# Designing a minibinder for the N-terminal DNA-binding domain of an Oscillospiraceae iron-dependent repressor

Target sequence: MKQRRVTHLRYLMTIYELGQVMPEVGAAAVARTLNVSCPSVTRMLGVLMGKGLVVRERYGKIYLTDSGFLLARGFQEKVCTLQRLIPAMDLCLTQEELLETACLLAAALPQHVLEKAGK

Starting minibinder: PEERKKEIAEKINELPDEFKEPVKSFVEVVLDEFEDDDDEDEILLAILAALDVILSSSGGPLSAEGFFKILVSFVVYIVLRRRRRRR

In silico complex, binder last:
Amino acid sequence: MKQRRVTHLRYLMTIYELGQVMPEVGAAAVARTLNVSCPSVTRMLGVLMGKGLVVRERYGKIYLTDSGFLLARGFQEKVCTLQRLIPAMDLCLTQEELLETACLLAAALPQHVLEKAGK
Amino acid sequence: PEERKKEIAEKINELPDEFKEPVKSFVEVVLDEFEDDDDEDEILLAILAALDVILSSSGGPLSAEGFFKILVSFVVYIVLRRRRRRR
Repeated sequence: MKQRRVTHLRYLMTIYELGQVMPEVGAAAVARTLNVSCPSVTRMLGVLMGKGLVVRERYGKIYLTDSGFLLARGFQEKVCTLQRLIPAMDLCLTQEELLETACLLAAALPQHVLEKAGK
Repeated sequence: PEERKKEIAEKINELPDEFKEPVKSFVEVVLDEFEDDDDEDEILLAILAALDVILSSSGGPLSAEGFFKILVSFVVYIVLRRRRRRR
């Protein structure tokens, strides 16, 4: 199984965003949001726990550690910025194509590069 | 493929210092995302073409906006190519 930095960041961002609108985040909500199987989510949570980025509590609740939270928030900020900037280039992307493009760029570029591009 | 990777490294070293780290990170993410693609050589050639555009655009100072647009166009190409091949 490939370990892709973009995929790890997308999981962290998803957990972060769900935590803002749900009192308890479980694997099923993550799977539904990312359109992946629950076994895939369970395997990735194991990887993220091994990296110290998430914790699972009793009854399967998922929480971000301090490190996971900072990564998720930083990544989400970049993705949101890119989702605003890229459509101005008139490339006629679907919402899925835009998100995939934004996530790849967000994983690759530091925030200060994105801020300069936005001026 | 090793020759193209060497050429990519050489072109990155020709960049202005402020772009070296962002471009290195960009290349790393792209290669990691498309690892095991049967057309690795095609991906490497596309990276070289994007670097050539970046280097050619620096006839005057390359703006941050210009740099950003080049990278976005490349990633859109890659994303659309992957969806066509993998779906």

All structures and outcomes here are computed predictions, untested by experiment.

## Mutant 1

The binder's Leu71 rests against target Leu109, and its Arg82 forms a salt bridge with target Glu100. Asp36 grazes target Lys2, while Glu65 has no steady partner. What does Asp36Pro + Glu65Ile + Leu71Asn + Arg82Met do?

Prediction: It is expected to weaken binding greatly, leaving no reliable bound structure. Losing a nonpolar contact and a charge pair could both matter.

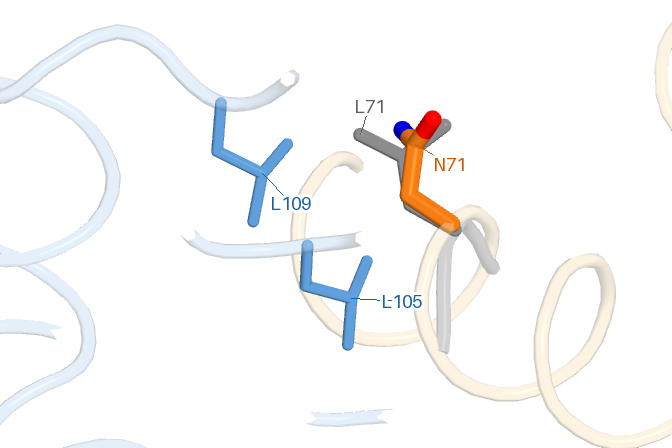
Leu71Asn near target Leu105 and Leu109, with the old side chain gray, the new one orange and target residues blue. Here and below, any dashes link polar atoms that lie close in one sampled model; the text counts only contacts that most of the models share.

## Mutant 2

Binder Asp32 skims target Gln3, Arg4 and Arg5, Phe67 meets target Val113, and Leu71 meets target Leu109. How does Asp32Asn + Phe67Tyr + Leu71Val fare?

Prediction: Modelled binding weakens sharply, and the binder cannot be placed with certainty. Valine may be too short to reach Leu109, though the other substitutions could also contribute.

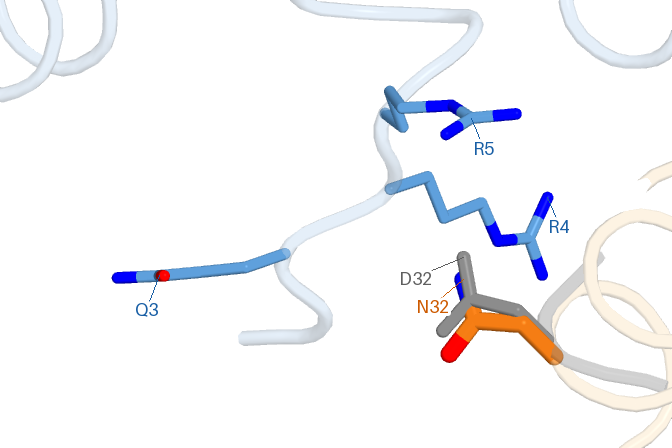
Asp32Asn, overlaid on the starting pose, beside target Gln3, Arg4 and Arg5.

## Mutant 3

Binder Val29 touches target Ala107 and Ala108, Glu65 has no steady partner, and Phe68 lies against target Leu82, Leu85, Leu114 and Ala117. What follows from Val29Thr + Glu65Ala + Phe68Leu?

Prediction: This is predicted to strengthen binding and becomes the running best. Thr29 keeps valine's contacts, Ala65 brushes Ala117, and Leu68 retains all of phenylalanine's partners except Leu85. A smaller, flexible side chain may settle better into this nonpolar patch, but no substitution is tested alone.

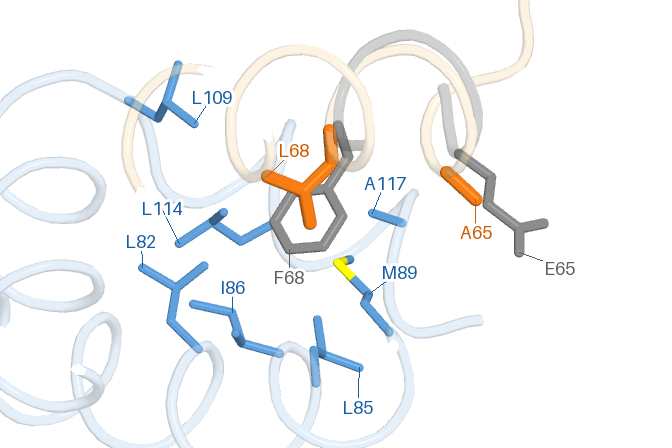
Phe68Leu and Glu65Ala with target residues including Leu82, Leu85, Leu114 and Ala117.

## Mutant 4

Binder Thr29 sits against target Ala107 and Ala108. Glu35 forms a salt bridge with target Lys2, as Arg83 does with target Glu96 and Glu100. What is the effect of Thr29Lys + Glu35Trp + Arg83Leu?

Prediction: The mutant is predicted to weaken binding severely, with no dependable docking. It removes charge pairs and puts a long, charged side chain against small alanines, either of which could be costly.

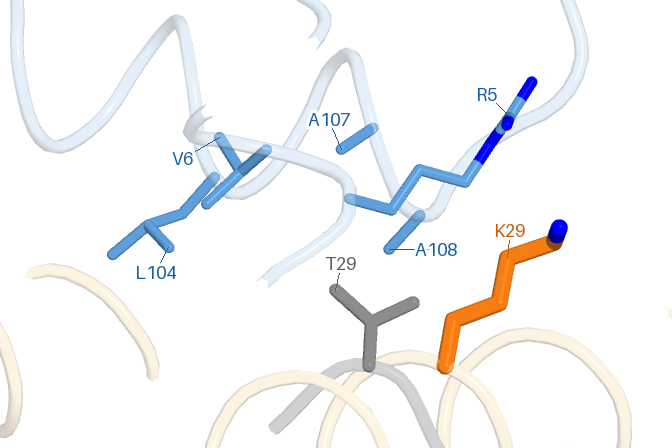
Thr29Lys near target Leu104, Ala107 and Ala108.

## Mutant 5

Binder Glu33 grazes target Arg4, Val6 and Leu104, and Ala65 grazes target Ala117. Lys69 leans on target Met89, and Val75 on target Thr101, Leu104 and Leu105. What about Glu33Gln + Ala65Ile + Lys69Glu + Val75Ile?

Prediction: Computed binding is much weaker. Gln33 gains a backbone hydrogen bond to Arg4 and meets Leu104, Ile65 presses on Ala117, and Glu69 and Ile75 keep the same partners. However, binder Leu68 loses target Leu114, and binder Arg82 loses its bridge to target Glu100. The added bulk may displace the binder's fourth helix.

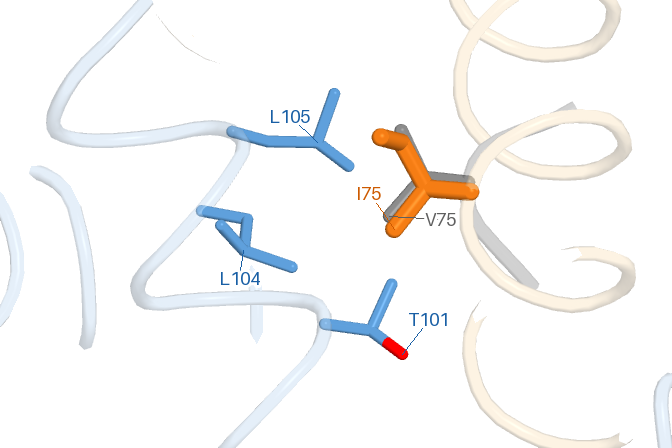
Val75Ile facing target Thr101, Leu104 and Leu105.

## Mutant 6

Binder Val30 brushes target Leu104, and Ala64 contacts target Lys116 and Ala117. Leu71 meets target Leu109, while Val75 meets target Thr101, Leu104 and Leu105. How does Val30Thr + Ala64Ser + Leu71Lys + Val75Ile compare with the running best?

Prediction: It is predicted to weaken binding markedly, and no trustworthy complex emerges. Burying lysine's charge against leucine is a plausible cause.

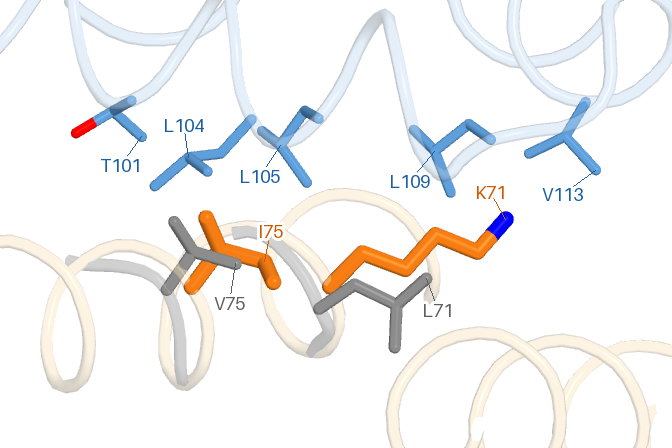
Val75Ile and Leu71Lys near target Thr101, Leu104, Leu105 and Leu109.

## Mutant 7

Binder Leu80 lies against target Glu97. What does Leu80Arg do on its own?

Prediction: It is predicted to strengthen binding and is carried forward. Arginine keeps the contact, adds a salt bridge to Glu97, and hydrogen bonds to the backbone of target Leu91 and Cys92. Its long, positive side chain probably satisfies polar groups that leucine cannot.

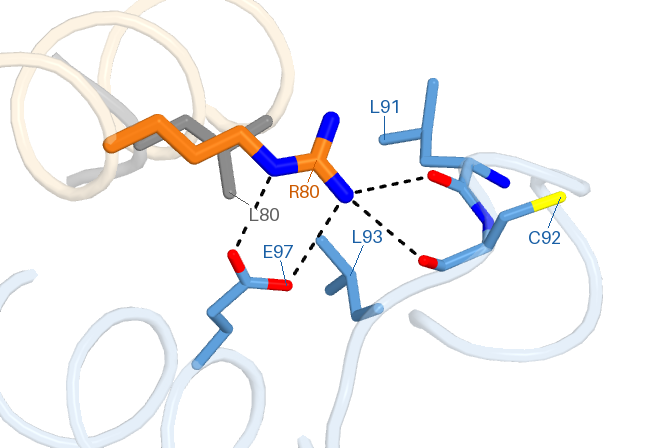
Leu80Arg beside target Leu91, Cys92, Leu93 and Glu97.

## Mutant 8

Binder Val72 nestles among target Ile86, Met89 and Leu105. What happens with Val72Leu?

Prediction: This single substitution is predicted to weaken binding greatly. Leucine keeps those partners and even reaches target Leu91, so lost contacts do not explain the result. The site may be too tight for its larger, differently branched shape.

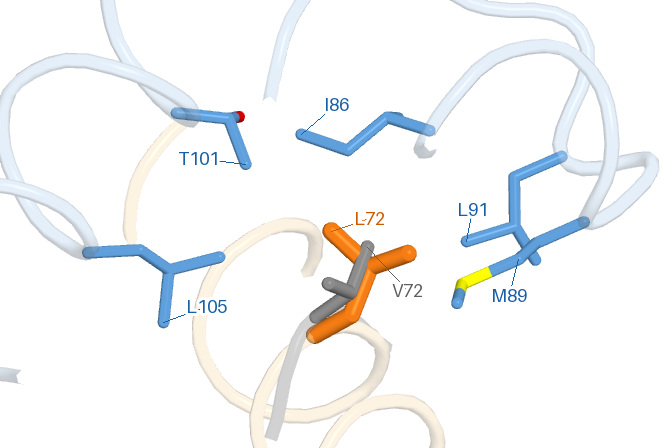
Val72Leu among target Ile86, Met89, Leu91 and Leu105.

## Mutant 9

Binder Phe26 covers target Leu105 and Ala108, Val30 grazes target Leu104, and Lys69 touches target Met89. Where does Phe26Asn + Val30Ile + Lys69Gln lead?

Prediction: Modelled binding drops steeply. Asn26 keeps only Ala108, Ile30 has no steady partner, and Gln69 stays on Met89. Binder Phe67 also loses target Val113, although binder Glu33 and Val76 pick up target Leu104 and Thr101, respectively. Uncovering Leu105 may be part of the cost.

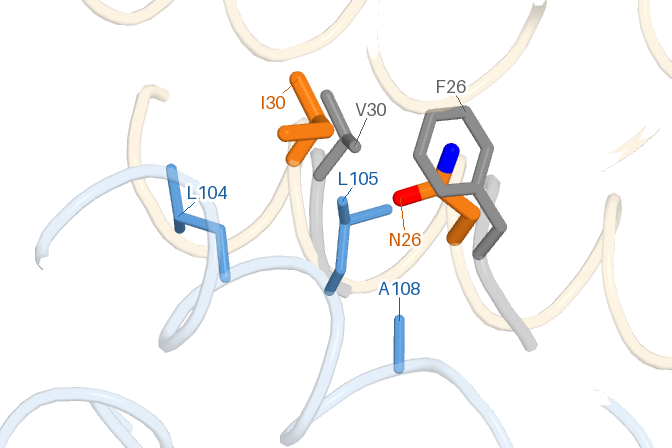
Phe26Asn and Val30Ile near target Leu104, Leu105 and Ala108.

## Mutant 10

Binder Phe26 meets target Leu105 and Ala108, Val76 meets target Leu93, and Val79 meets target Glu97 and Glu100. Arg80 bonds to target Glu97 and the Leu91 and Cys92 backbone. What comes of Phe26Trp + Val76Leu + Val79Ser + Arg80Val?

Prediction: Binding is expected to be far weaker. Leu76 adds Leu91, but Trp26 loses Leu105, Ser79 only skims Glu100, and Val80 only skims Glu97. Binder Arg83 also loses its bridge to target Glu96. Extra nonpolar contacts from binder Leu71 and Val72 apparently cannot offset these losses.

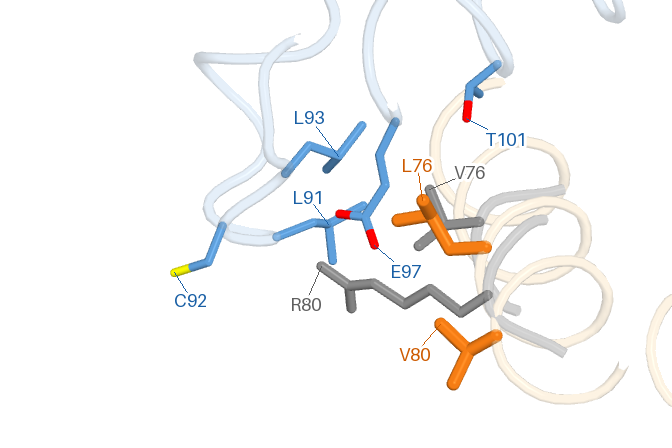
Val76Leu and Arg80Val beside target Leu91, Cys92, Leu93 and Glu97.

## Mutant 11

Binder Asp36 has no steady partner, and Arg82 now lies near the like-charged target Arg4. Lys69 touches target Met89, and Val75 touches target Thr101, Leu104 and Leu105. What does Asp36Ala + Lys69Glu + Val75Ile + Arg82Leu change?

Prediction: It is predicted to weaken binding. Ala36 reaches target Lys2, Glu69 and Ile75 keep the same partners, and Leu82 removes the likely repulsion without finding a steady contact. Binder Val79 loses target Glu97. Mutant 5 shares Lys69Glu + Val75Ile, which casts suspicion on that pair without separating them.

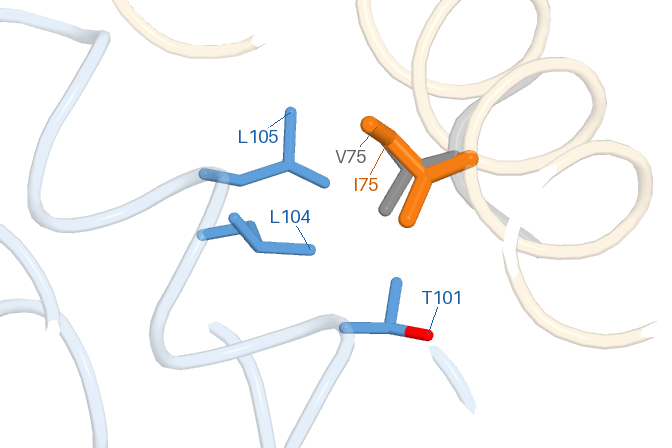
Val75Ile against target Thr101, Leu104 and Leu105.

## Mutant 12

Binder Pro22 touches target Val113, while Glu33 forms a salt bridge with target Arg4 and contacts Val6. Ser73 grazes target Leu91, and Phe74 has no steady partner. How does Pro22Leu + Glu33Gln + Ser73Lys + Phe74Ala perform?

Prediction: The combination is predicted to strengthen binding and becomes the running best. Leu22 spans target Leu109, Pro110 and Val113, though binder Phe67 loses Val113. Lys73 rests on Leu91, and Ala74 remains without a partner.

Gln33 trades the salt bridge for a backbone hydrogen bond to Arg4 and hydrogen bonds to target Thr7. Binder Asp32 now bonds to the backbone of target Gln3, Arg4 and Arg5. Anchoring this N-terminal stretch and widening the nonpolar contact may both help, but Glu33Gln also appears in mutant 5 and cannot take sole credit.

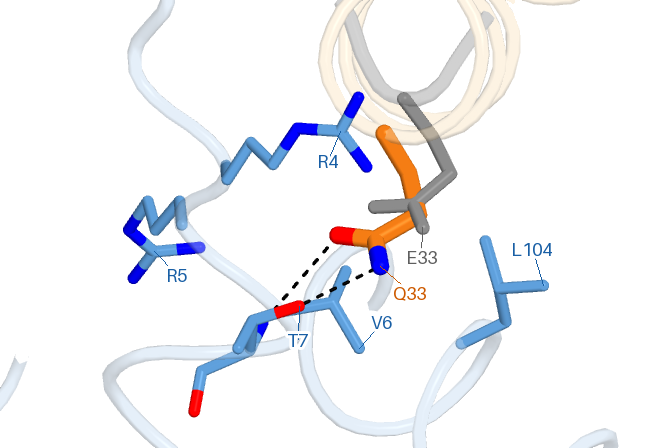
Glu33Gln alongside target Arg4, Arg5, Val6 and Thr7.

## Mutant 13

Binder Ser25 hydrogen bonds to the backbone of target Ala108, and Gln33 to target Arg4 and Thr7. Val72 sits among target Ile86, Met89 and Leu105, while Arg83 pairs with target Glu96 and Glu100. What results from Ser25Trp + Gln33Tyr + Val72Trp + Arg83Lys?

Prediction: Computed binding weakens drastically, with no credible bound arrangement. Tryptophan probably overfills position 72, where even leucine fares poorly, and the other substitutions may disrupt hydrogen bonds.

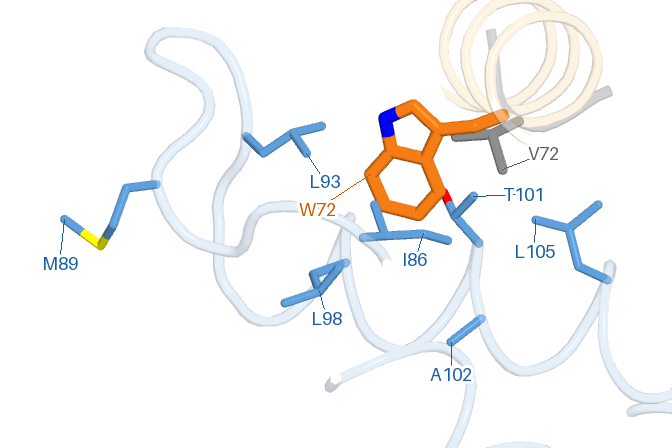
Val72Trp among target residues including Ile86, Met89, Leu93 and Leu105.

## Mutant 14

Binder Val23 and Leu48 have no steady target contacts, whereas Val75 meets target Thr101, Leu104 and Leu105. What is the effect of Val23Ser + Leu48Ala + Val75Ala?

Prediction: Binding is predicted to stay about the same, so the running best stands. Ser23 and Ala48 likewise lack partners. Ala75 only brushes valine's neighbors, while binder Val30 gains a contact with Leu104, perhaps compensating. Position 75 seems to tolerate shrinking.

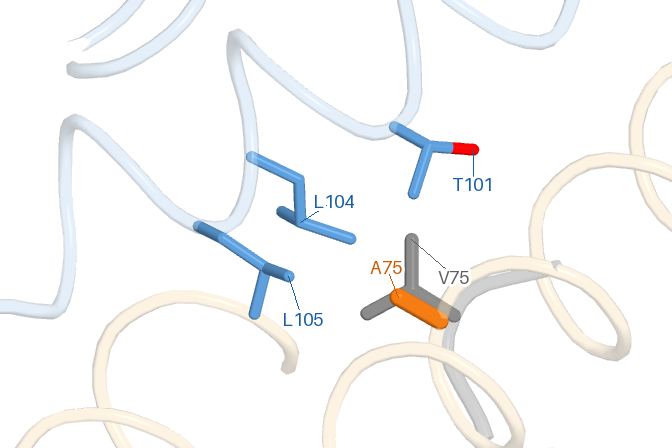
Val75Ala opposite target Thr101, Leu104 and Leu105.

## Mutant 15

Binder Leu71 now contacts both target Leu105 and Leu109. What does Leu71Trp do alone?

Prediction: It is predicted to weaken binding substantially. Trp71 merely grazes Leu105, and binder Phe26 takes up Leu109. Binder Ser25, Thr29 and Asp32 lose their links to target Ala108, Ala107 and Gln3, respectively. The large ring probably fits poorly and shifts the binder's second helix.

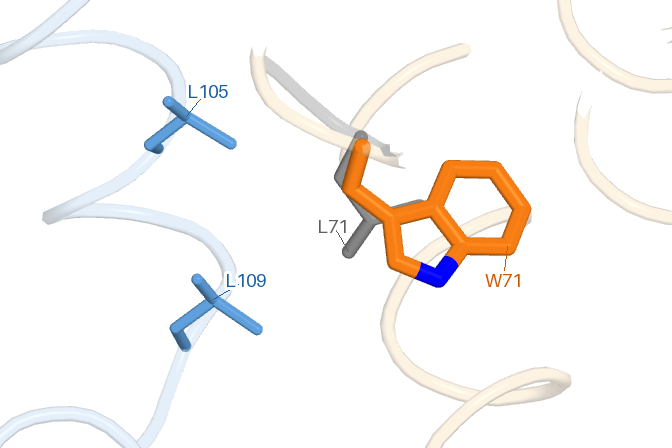
Leu71Trp next to target Leu105 and Leu109.

## Mutant 16

Binder Leu68 touches target Leu82, Met89, Leu114 and Ala117, and Val75 touches target Thr101, Leu104 and Leu105. Arg80 bonds to target Glu97 and the Leu91 and Cys92 backbone. How does Leu68Phe + Val75Leu + Arg80Phe fare?

Prediction: A large loss of binding is predicted. Phe68 swaps Leu114 for target Leu109, Leu75 keeps the same partners, and Phe80 touches Glu97 without arginine's polar bonds. Binder Phe26 loses target Ala108, and binder Asp32 loses its bonds to target Gln3 and Arg4. Crowding and lost polar anchors probably combine.

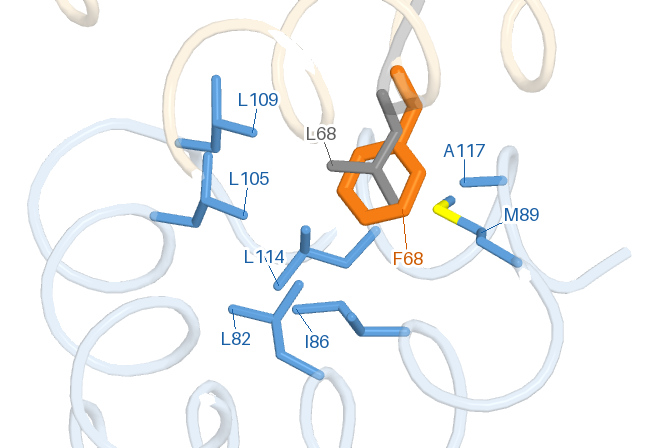
Leu68Phe among target residues including Leu82, Met89, Leu109 and Leu114.

## The final design

The best overall is mutant 12, which carries Pro22Leu + Val29Thr + Glu33Gln + Glu65Ala + Phe68Leu + Ser73Lys + Phe74Ala + Leu80Arg. It is predicted to bind much more strongly than the starting design, with a confidently modelled interface.

Final sequence: PEERKKEIAEKINELPDEFKELVKSFVETVLDQFEDDDDEDEILLAILAALDVILSSSGGPLSAAGFLKILVKAVVYIVRRRRRRRR

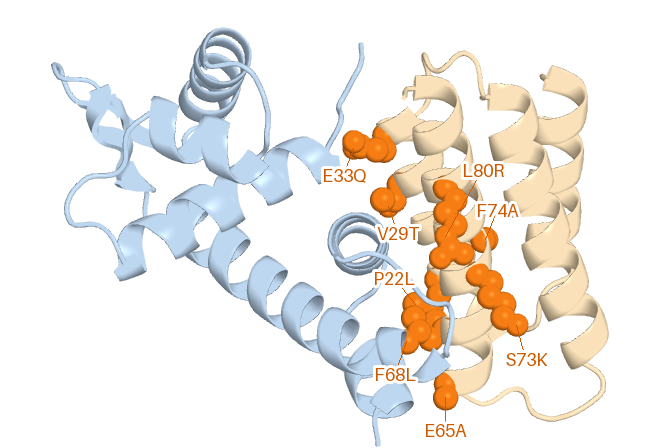
The final complex, with the target pale blue, the binder pale orange and side chains that differ from the start as orange spheres.

## What this target wants

The predictions favor medium-sized nonpolar side chains along the binder's fourth helix. Leu68, Leu71, Val72, Val75 and Val76 cover a target surface that includes Leu82, Ile86, Met89, Leu93, Leu105 and Leu109. Enlarging position 71 or 72 is costly even alone, and every mutant with a shorter or polar residue at 71 also fares poorly. Alanine appears tolerated at 75, while larger residues there occur only in mutants predicted to bind more weakly.

At the end of that helix, the predictions favor binder Arg80 and Arg83 facing target Glu96, Glu97 and Glu100. The evidence is clearest for Arg80, which also reaches the target's loop backbone.

On the binder's second helix, the favored design has nonpolar Leu22 and Phe26, and compact Ser25 and Thr29 near target Ala108. Polar Asp32 and Gln33 hold the target's N-terminal stretch. These preferences rest on combined substitutions and are less certain.

Overall, the predictions argue against overfilling the nonpolar center, burying charge in it, or stripping away the polar anchors at its edges.